Mutating a minibinder against a Rouxiella aceris fimbrial protein

The starting design is a 64-residue minibinder that lays its first strand between strands of its target, a fimbrial protein from Rouxiella aceris, making backbone hydrogen bonds along both edges. Its other strands and a loop touch the surface nearby. All structures here come from computer models, and every effect on binding is predicted from them rather than measured.

Target sequence: MSVTSALKQGMLMLLAVSAPLGARPLLPPLPVVDDCVLATSATTLDYGVRSLAQLHGSSRGDYLTPGRRRIQVRISCPRPRSMALHITSADRGRTTIAYGEQGRLQVEVQEAMLDGSPVALSLFNAQGGSRETANQLLAGDEIRLPEKVSGRLLVLWLEFEPQLLPLAASGLQSSEAHLRLSLVAPGSWR

Starting binder sequence: MEIKIYIPETPLVRVPKSNVRPGDSFEDLVLRANGIPPMYKSYIKIRDVVEKEGYYEIYFTIEQ

Backbone model:
């Protein structure tokens, strides 16, 4: 008697039991909604391991930095819309964006284009008050298109400069910042 | 010292307090604000809630 006979019976039962792990629950997938999409060129900026000697003077004179790095931010909409980009850190109640325990994260908005044309952006603070169009973000700021301006593709750059006090920079501990980028315009959220 | 910045997209919905119904969870508010059918409630993961004057800011993810 060939092994094939036993394998046919046993293997059919085993194959039926081997349904893939991680198969979706019985619920159908979420419907696709034709709405705005937020995308970035990176979700992590890794400056690597740095010693104090590898840091430079920052744009804020009493702080050191590993340098400046940029990401591109894109908001693509199927139809023209107003848009807002909300940027927060987990560290509430501060006017500056925190980096680690005692550092700061400078974030600048640059080179904003709406549908291929330069656009001025408005900054609003966490309380909803208008700020100058200064390009440096504070904690809880929101970036908005000008009033009554709409478009389909907003492209801008965010430039990041971690700023460390010399005492904190001499430590061997890792240091990190966690931000949230949120699309505020009406639409699907990811 | 290791230097890193994390900048993930974190979905946010703003829900007026006037839109809150008795018995609503934050997941219910997210579902309704985004027009997502209630049967998907288990996919909504609340990440943070910030109470403002007159509304909630609800940070969430959808984990299918």
């Amino acid at each position: 008697m060939s092994v094939t006979s036993a394998l046919k019976q046993g293997m059919l039962m085993l194959l039926a039991v081997s349904a893939p792990l991680g198969a979706r629950p019985l619920l159908p997938p979420l419907p696709v909604v034709d709405d705005c999409v937020l995308a970035t060129s990176a979700t992590t900026l890794d400056y690597g391991v740095r010693s104090l000697a590898q840091l430079h003077g920052s744009s804020r004179g009493d702080y050191l930095t590993p340098g400046r790095r940029r990401i591109q931010v894109r908001i693509s909409c199927p139809r023209p819309r107003s848009m807002a980009l909300h940027i927060t850190s987990a560290d509430r109640g501060r006017t500056t964006i925190a980096y680690g325990e005692q550092g700061r994260l400078q974030v600048e908005v640059q080179e904003a284009m709406l549908d291929g044309s330069p656009v001025a952006l408005s900054l609003f603070n966490a309380q909803g008050g208008s700020r100058e169009t200064a390009n440096q973000l504070l904690a809880g700021d929101e970036i908005r298109l000008p009033e009554k301006v709409s478009g389909r593709l907003l492209v801008l750059w965010l430039e990041f400069e971690p700023q460390l006090l010399p005492l904190a920079a001499s430590g061997l501990q890792s240091s990190e910042a966690h931000l949230r980028l949120s699309l505020v315009a009406p639409g699907s959220w990811r | 010292m290791e230097i890193k910045i994390y900048i993930p997209e974190t979905p946010l919905v703003r829900v007026p307090k006037s839109n809150v119904r008795p018995g609503d969870s934050f997941e219910d508010l997210v579902l309704r604000a985004n027009g997502i059918p209630p049967m998907y409630k288990s996919y909504i993961k609340i990440r943070d809630v910030v109470e403002k004057e007159g509304y909630y800011e609800i940070y969430f993810t959808i984990e299918q």

Mutations are always in the binder. Each mutant is made from and compared with the parent, the best design up to that point.

What happens with P11->K, at a first-strand proline that only grazes target W189?

Prediction: Computed binding goes down sharply, and the proline stays. The mutant cannot be placed reliably on the target, so its contacts offer no explanation.

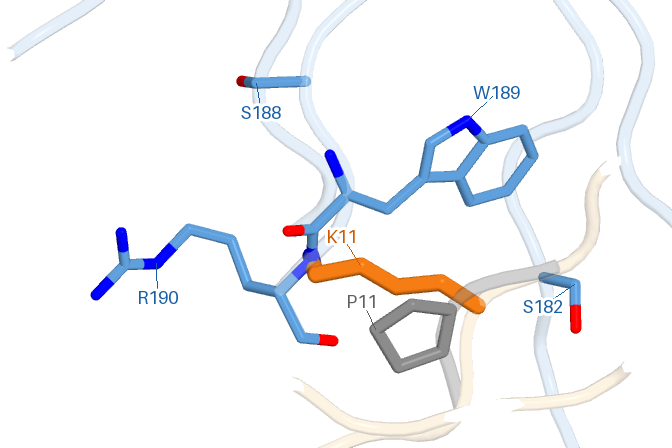
P11->K overlaid on the parent's pose near target S182 and W189, with the old side chain gray, the new one orange and target residues blue. Each close-up shows one of several predicted models, with close polar atoms joined by dashes; the text counts only contacts that most of the models share.

How does E9->T fare, where the first-strand glutamate rests against target L38?

Prediction: The mutation is computed to be favorable and is carried forward. Threonine keeps the contact, while binder I5, I7 and P8 gain packing against target L45, T43 and R180, respectively. An uncharged, beta-branched residue may suit both the strand and its hydrophobic neighbor.

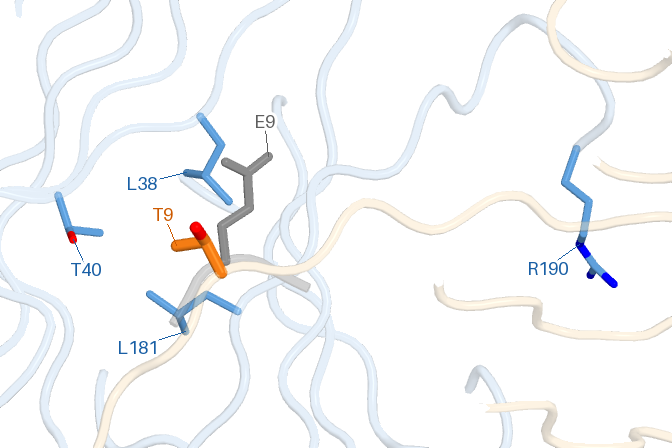
E9->T with target L38, T40 and L181.

What about M1->Q with I7->Y? In the first strand, the methionine touches target A169 and pairs with the backbone of target R50, while the isoleucine sits among target T43, L45, I71, F160 and L181.

Prediction: This mutant is a far poorer predicted binder, with no dependable placement. Tyrosine may be too large and polar for the isoleucine's hydrophobic pocket, but either mutation could be responsible.

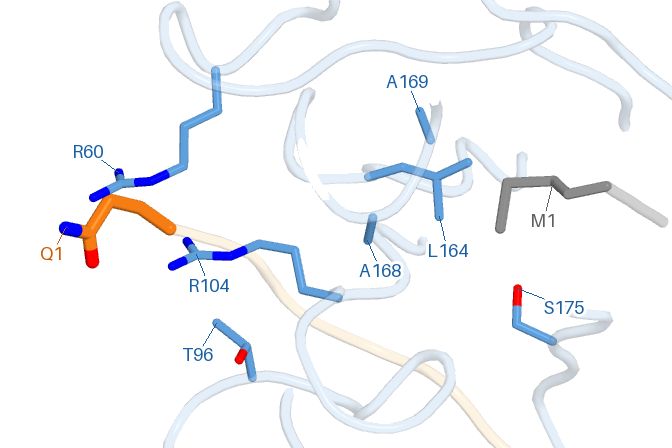
M1->Q overlaid on the parent's pose, near target L164, A168 and A169.

What does M1->F do alone, replacing that methionine beside target A169?

Prediction: It is predicted to be strongly damaging. Phenylalanine keeps the backbone bond and adds packing against target R50, S51 and L164, but binder K4 loses a salt bridge to target D46, and binder P8 loses contact with target R180. Accommodating the ring may disturb the rest of the strand.

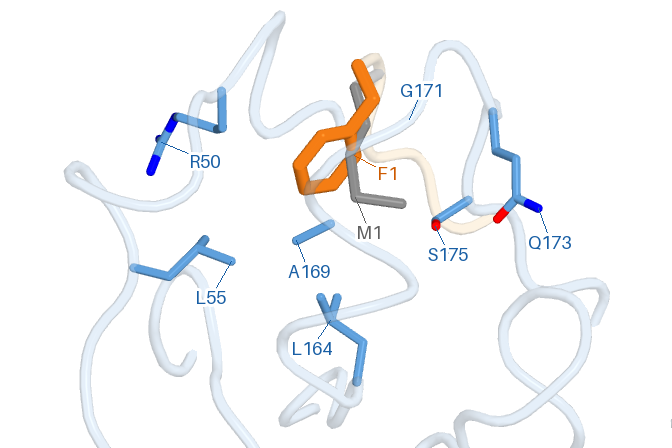
M1->F with target R50, L164 and A169.

What follows from L12->A with Y55->H? The first-strand leucine lies against target H86 and S182, and the third-strand tyrosine against target W189 and R190.

Prediction: Computed binding falls steeply, and no clear bound arrangement emerges. Both side chains shrink, so lost packing is a plausible cause, although their effects cannot be separated.

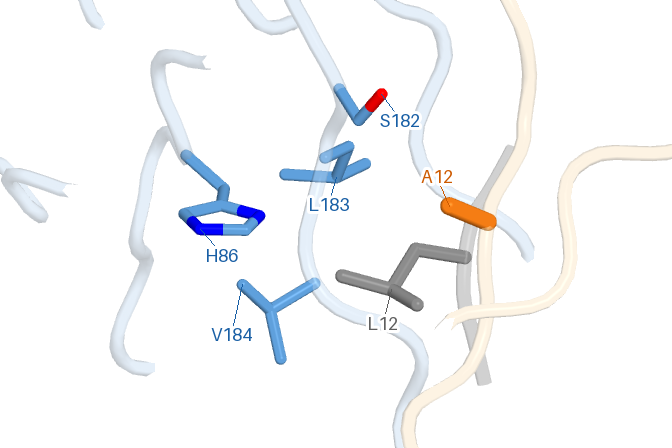
L12->A with target H86, S182 and V184.

How does Y55->F compare, removing just the hydroxyl from the ring beside target W189 and R190?

Prediction: The change is computed to be unfavorable. Phenylalanine makes no lasting contact with the target, which suggests that the hydroxyl helps hold the ring there.

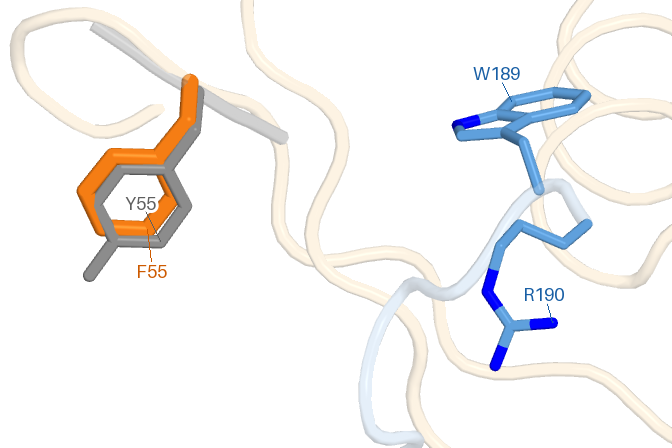
Y55->F with target W189 and R190.

What is the effect of V50->D, at a second-strand valine with no consistent target contact?

Prediction: Computed binding goes up, and this mutant becomes the parent. Aspartate has no consistent partner either, so direct contacts do not explain the gain. Attraction to the nearby positive charge of target R92 is one possibility.

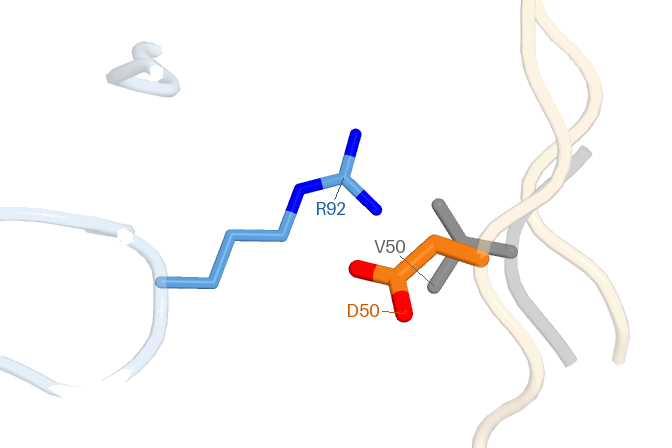
V50->D with target R92.

What comes of P8->E with M39->E? The first-strand proline touches target R180 and pairs with the backbone of target L181, while the loop methionine brushes target L27.

Prediction: The pair is predicted to be advantageous, and both are kept. Binder E8 retains the proline's contacts and adds a backbone hydrogen bond to target L179, while binder E39 remains peripheral. Proline lacks an amide hydrogen, so replacing it probably completes the strand pairing, though neither mutation is tested alone.

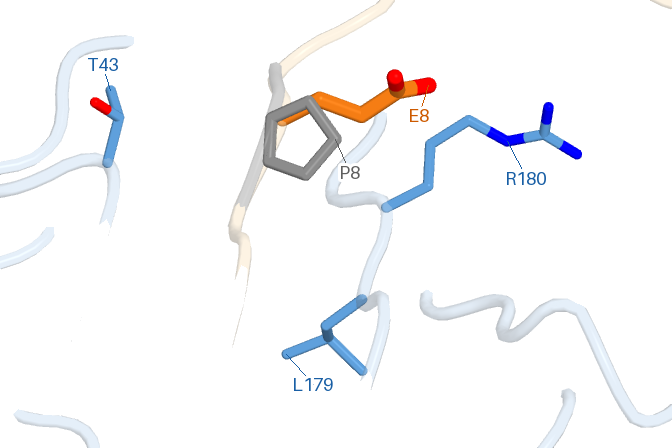
P8->E with target T43, L179 and R180.

What if E8->L replaces this glutamate, which lies against target R180 and pairs with target L179 and L181?

Prediction: The mutant is a much poorer predicted binder, and its position on the target is uncertain. Leucine also has an amide hydrogen, so the side chain appears to matter too, perhaps because a polar group better suits the neighboring arginine.

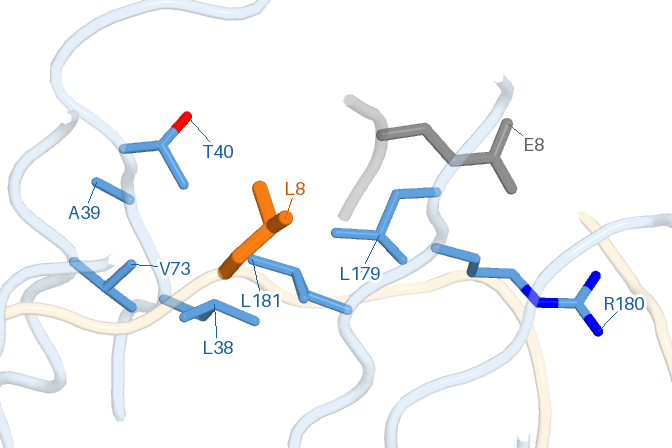
E8->L overlaid on the parent's pose, near target L179, R180 and L181.

And E8->Y with Y43->I, changing the same glutamate and a loop tyrosine that touches target L30?

Prediction: Computed binding goes down. Binder Y8 keeps the backbone bonds but trades target R180 for packing and a hydrogen bond with target H178, while binder I43 still touches target L30. The cost could come from leaving the arginine, from the smaller loop residue, or from both.

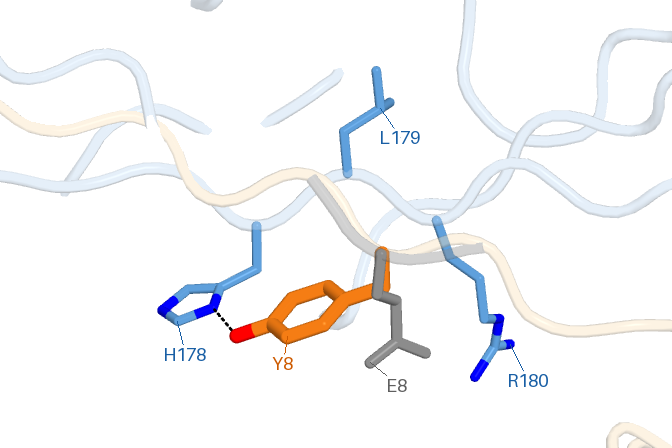
E8->Y with target H178, L179 and R180.

What does I36->A do, where the loop isoleucine meets target L30 and V33?

Prediction: It is predicted to be damaging. Alanine only skims target P31, and binder Y40 loses its contact with that proline. Although some contacts form elsewhere, a methyl group seems too small to cover this hydrophobic target loop.

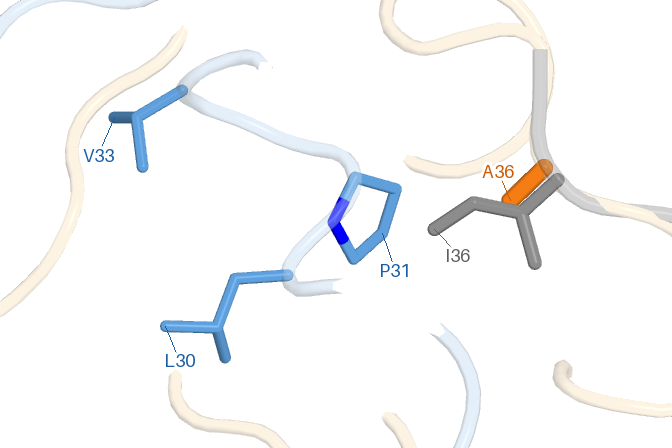
I36->A with target L30, P31 and V33.

How does Y59->Q fare? This third-strand tyrosine hydrogen-bonds to target H86 and leans on target R180 and S182.

Prediction: The mutation is predicted to be tolerated, with no clear gain, so the parent stands. Glutamine hydrogen-bonds to target T88 and R180 instead, apparently an even exchange on this polar surface.

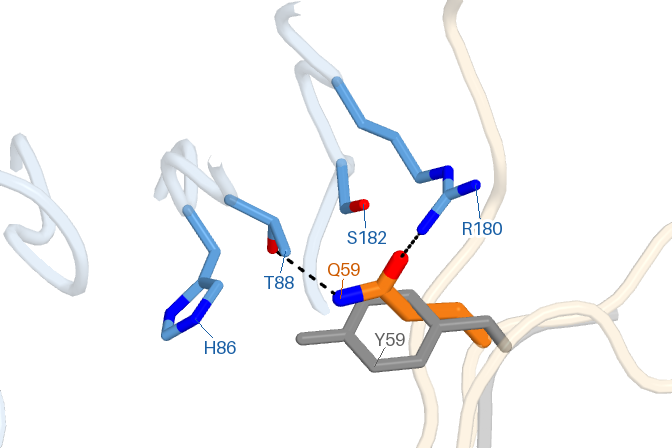
Y59->Q with target H86, T88, R180 and S182.

What does P11->K do in the present parent, where the proline lightly touches target S182 and L183?

Prediction: This time the mutant is a better predicted binder, and it becomes the parent. Lysine forms a salt bridge with target D35 and a hydrogen bond to the backbone of target C36, while binder T10 gains backbone pairing with target L183. The same mutation is computed to be very unfavorable in the starting design, so the intervening changes, perhaps those at binder positions 8 and 9, may seat the strand so that lysine can reach these partners.

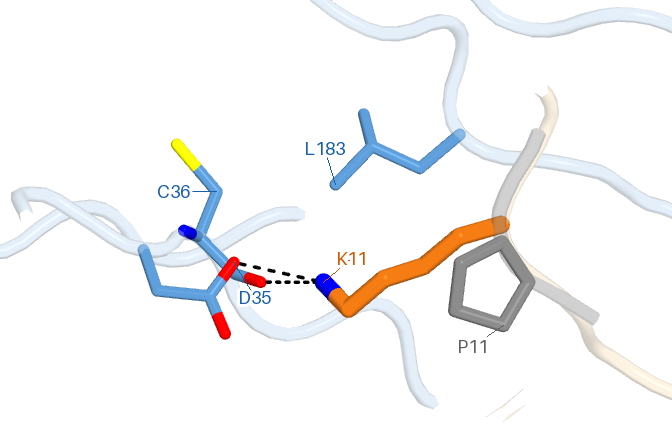
P11->K with target D35, C36 and L183.

What about E2->R, at a first-strand glutamate in only glancing contact with target G48, V49, Y99 and S175?

Prediction: It is computed to be highly unfavorable. The binder shifts, and arginine forms a salt bridge with target E176 and takes over the backbone pairing with target S175 and A177 that binder K4 makes in the parent. Binder M1 replaces binder I3 opposite target Y47. The strand seems to slip by two residues into a less suitable register.

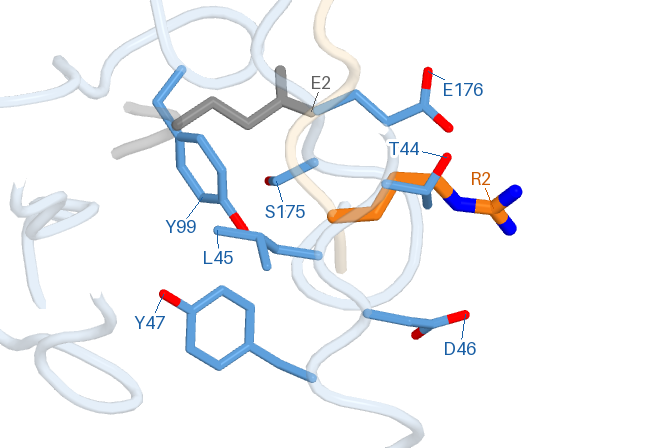
E2->R with the parent overlaid on the mutant's pose, near target D46, Y47, S175 and E176.

What happens with Q64->R, at the terminal glutamine that brushes target P29 and L30?

Prediction: Computed binding is about the same, and the mutation is not kept. Arginine rests on target L30 and forms a salt bridge with target D35, but binder K11 loses its own bridge to that aspartate. One charge pair probably just replaces another.

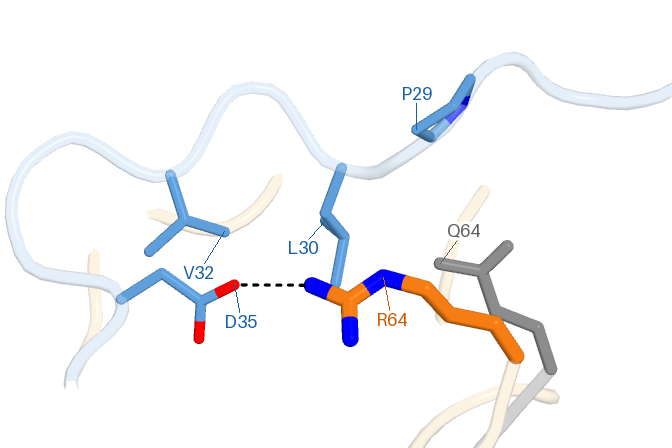
Q64->R with target P29, L30 and D35.

How does M1->I compare, at the methionine that touches target A169 and pairs with target R50?

Prediction: Isoleucine is predicted to be tolerated, and the parent is unchanged. Both contacts persist, suggesting that another aliphatic side chain of similar size can do the same job.

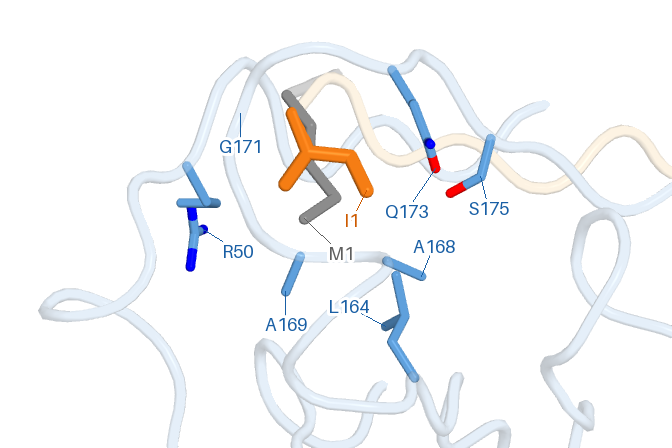
M1->I with target R50, L164 and A169.

What follows from E8->S with D50->E? In this parent, the glutamate forms a salt bridge with target R180, and the aspartate forms one with target R92.

Prediction: Computed binding holds roughly level, and neither mutation is adopted. Both bridges disappear, but serine keeps the backbone bonds to target L179 and L181. Binder I7 regains packing against target L45 and binder Y59 hydrogen-bonds to target H86, which may offset the losses.

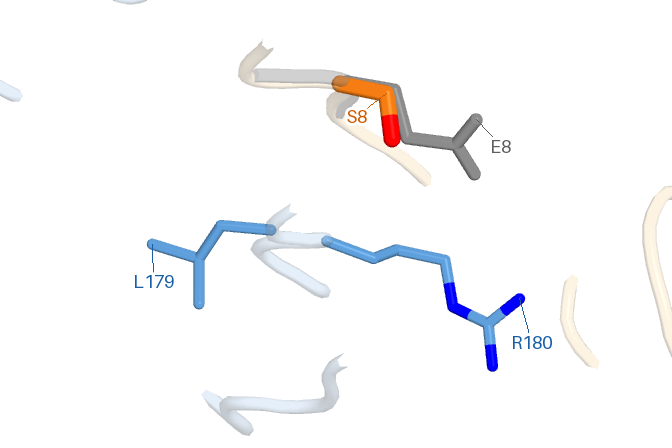
E8->S with target L179 and R180.

What comes of M1->W with I7->A, changing the methionine beside target A169 and the isoleucine among target T43, I71, F160 and L181?

Prediction: The mutant is a poorer predicted binder. Tryptophan adds contacts with target S51 and L52, while alanine keeps only its backbone bond to target T43. An emptied pocket is a plausible cause, but the mutations are not separated. The drop is smaller than with M1->F alone, so bulk at binder position 1 is not a sufficient explanation.

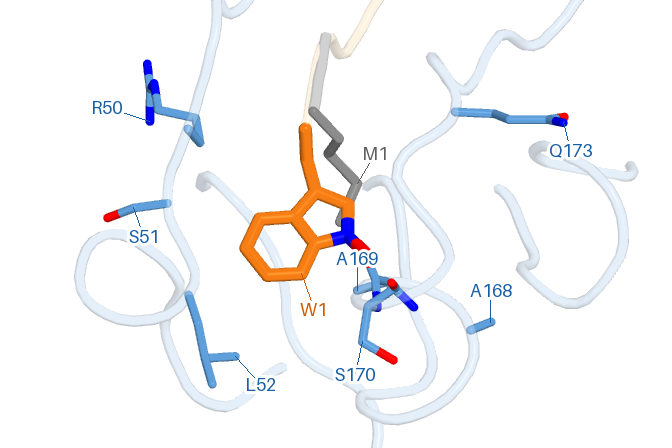
M1->W with target R50, S51, L52 and A169.

The best design overall carries P8->E, E9->T, P11->K, M39->E and V50->D. It is a far better predicted binder than the starting design, and its interface is modelled with confidence.

Final binder sequence: MEIKIYIETTKLVRVPKSNVRPGDSFEDLVLRANGIPPEYKSYIKIRDVDEKEGYYEIYFTIEQ

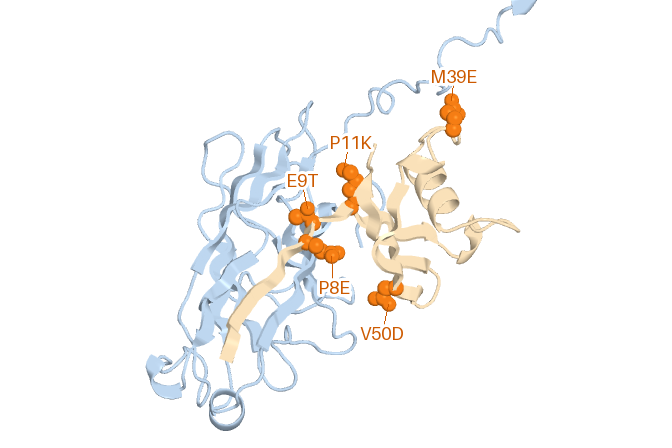
The whole final complex, with the target pale blue, the binder pale orange and side chains that differ from the start as orange spheres.

For this target, the predictions favor a long binder strand paired in register along both edges. Isoleucines at binder positions 3, 5 and 7 fill a hydrophobic groove lined by target Y47, I71, L105, F160 and L181. Further along, the predictions favor glutamate or perhaps serine at position 8, threonine at 9 and, in that improved setting, lysine at 11 facing target D35. Methionine or isoleucine suits position 1.

Around this strand, they favor a sizeable hydrophobic residue at binder position 36 against target L30, aspartate at 50 near target R92, tyrosine at 55, and tyrosine or glutamine at 59. They disfavor phenylalanine at 1, arginine at 2 and leucine at 8. Binder I7 and L12 are best retained, though that evidence comes only from double mutants. Added contacts do not reliably raise predicted binding, especially when they shift the strand or take another residue's partner.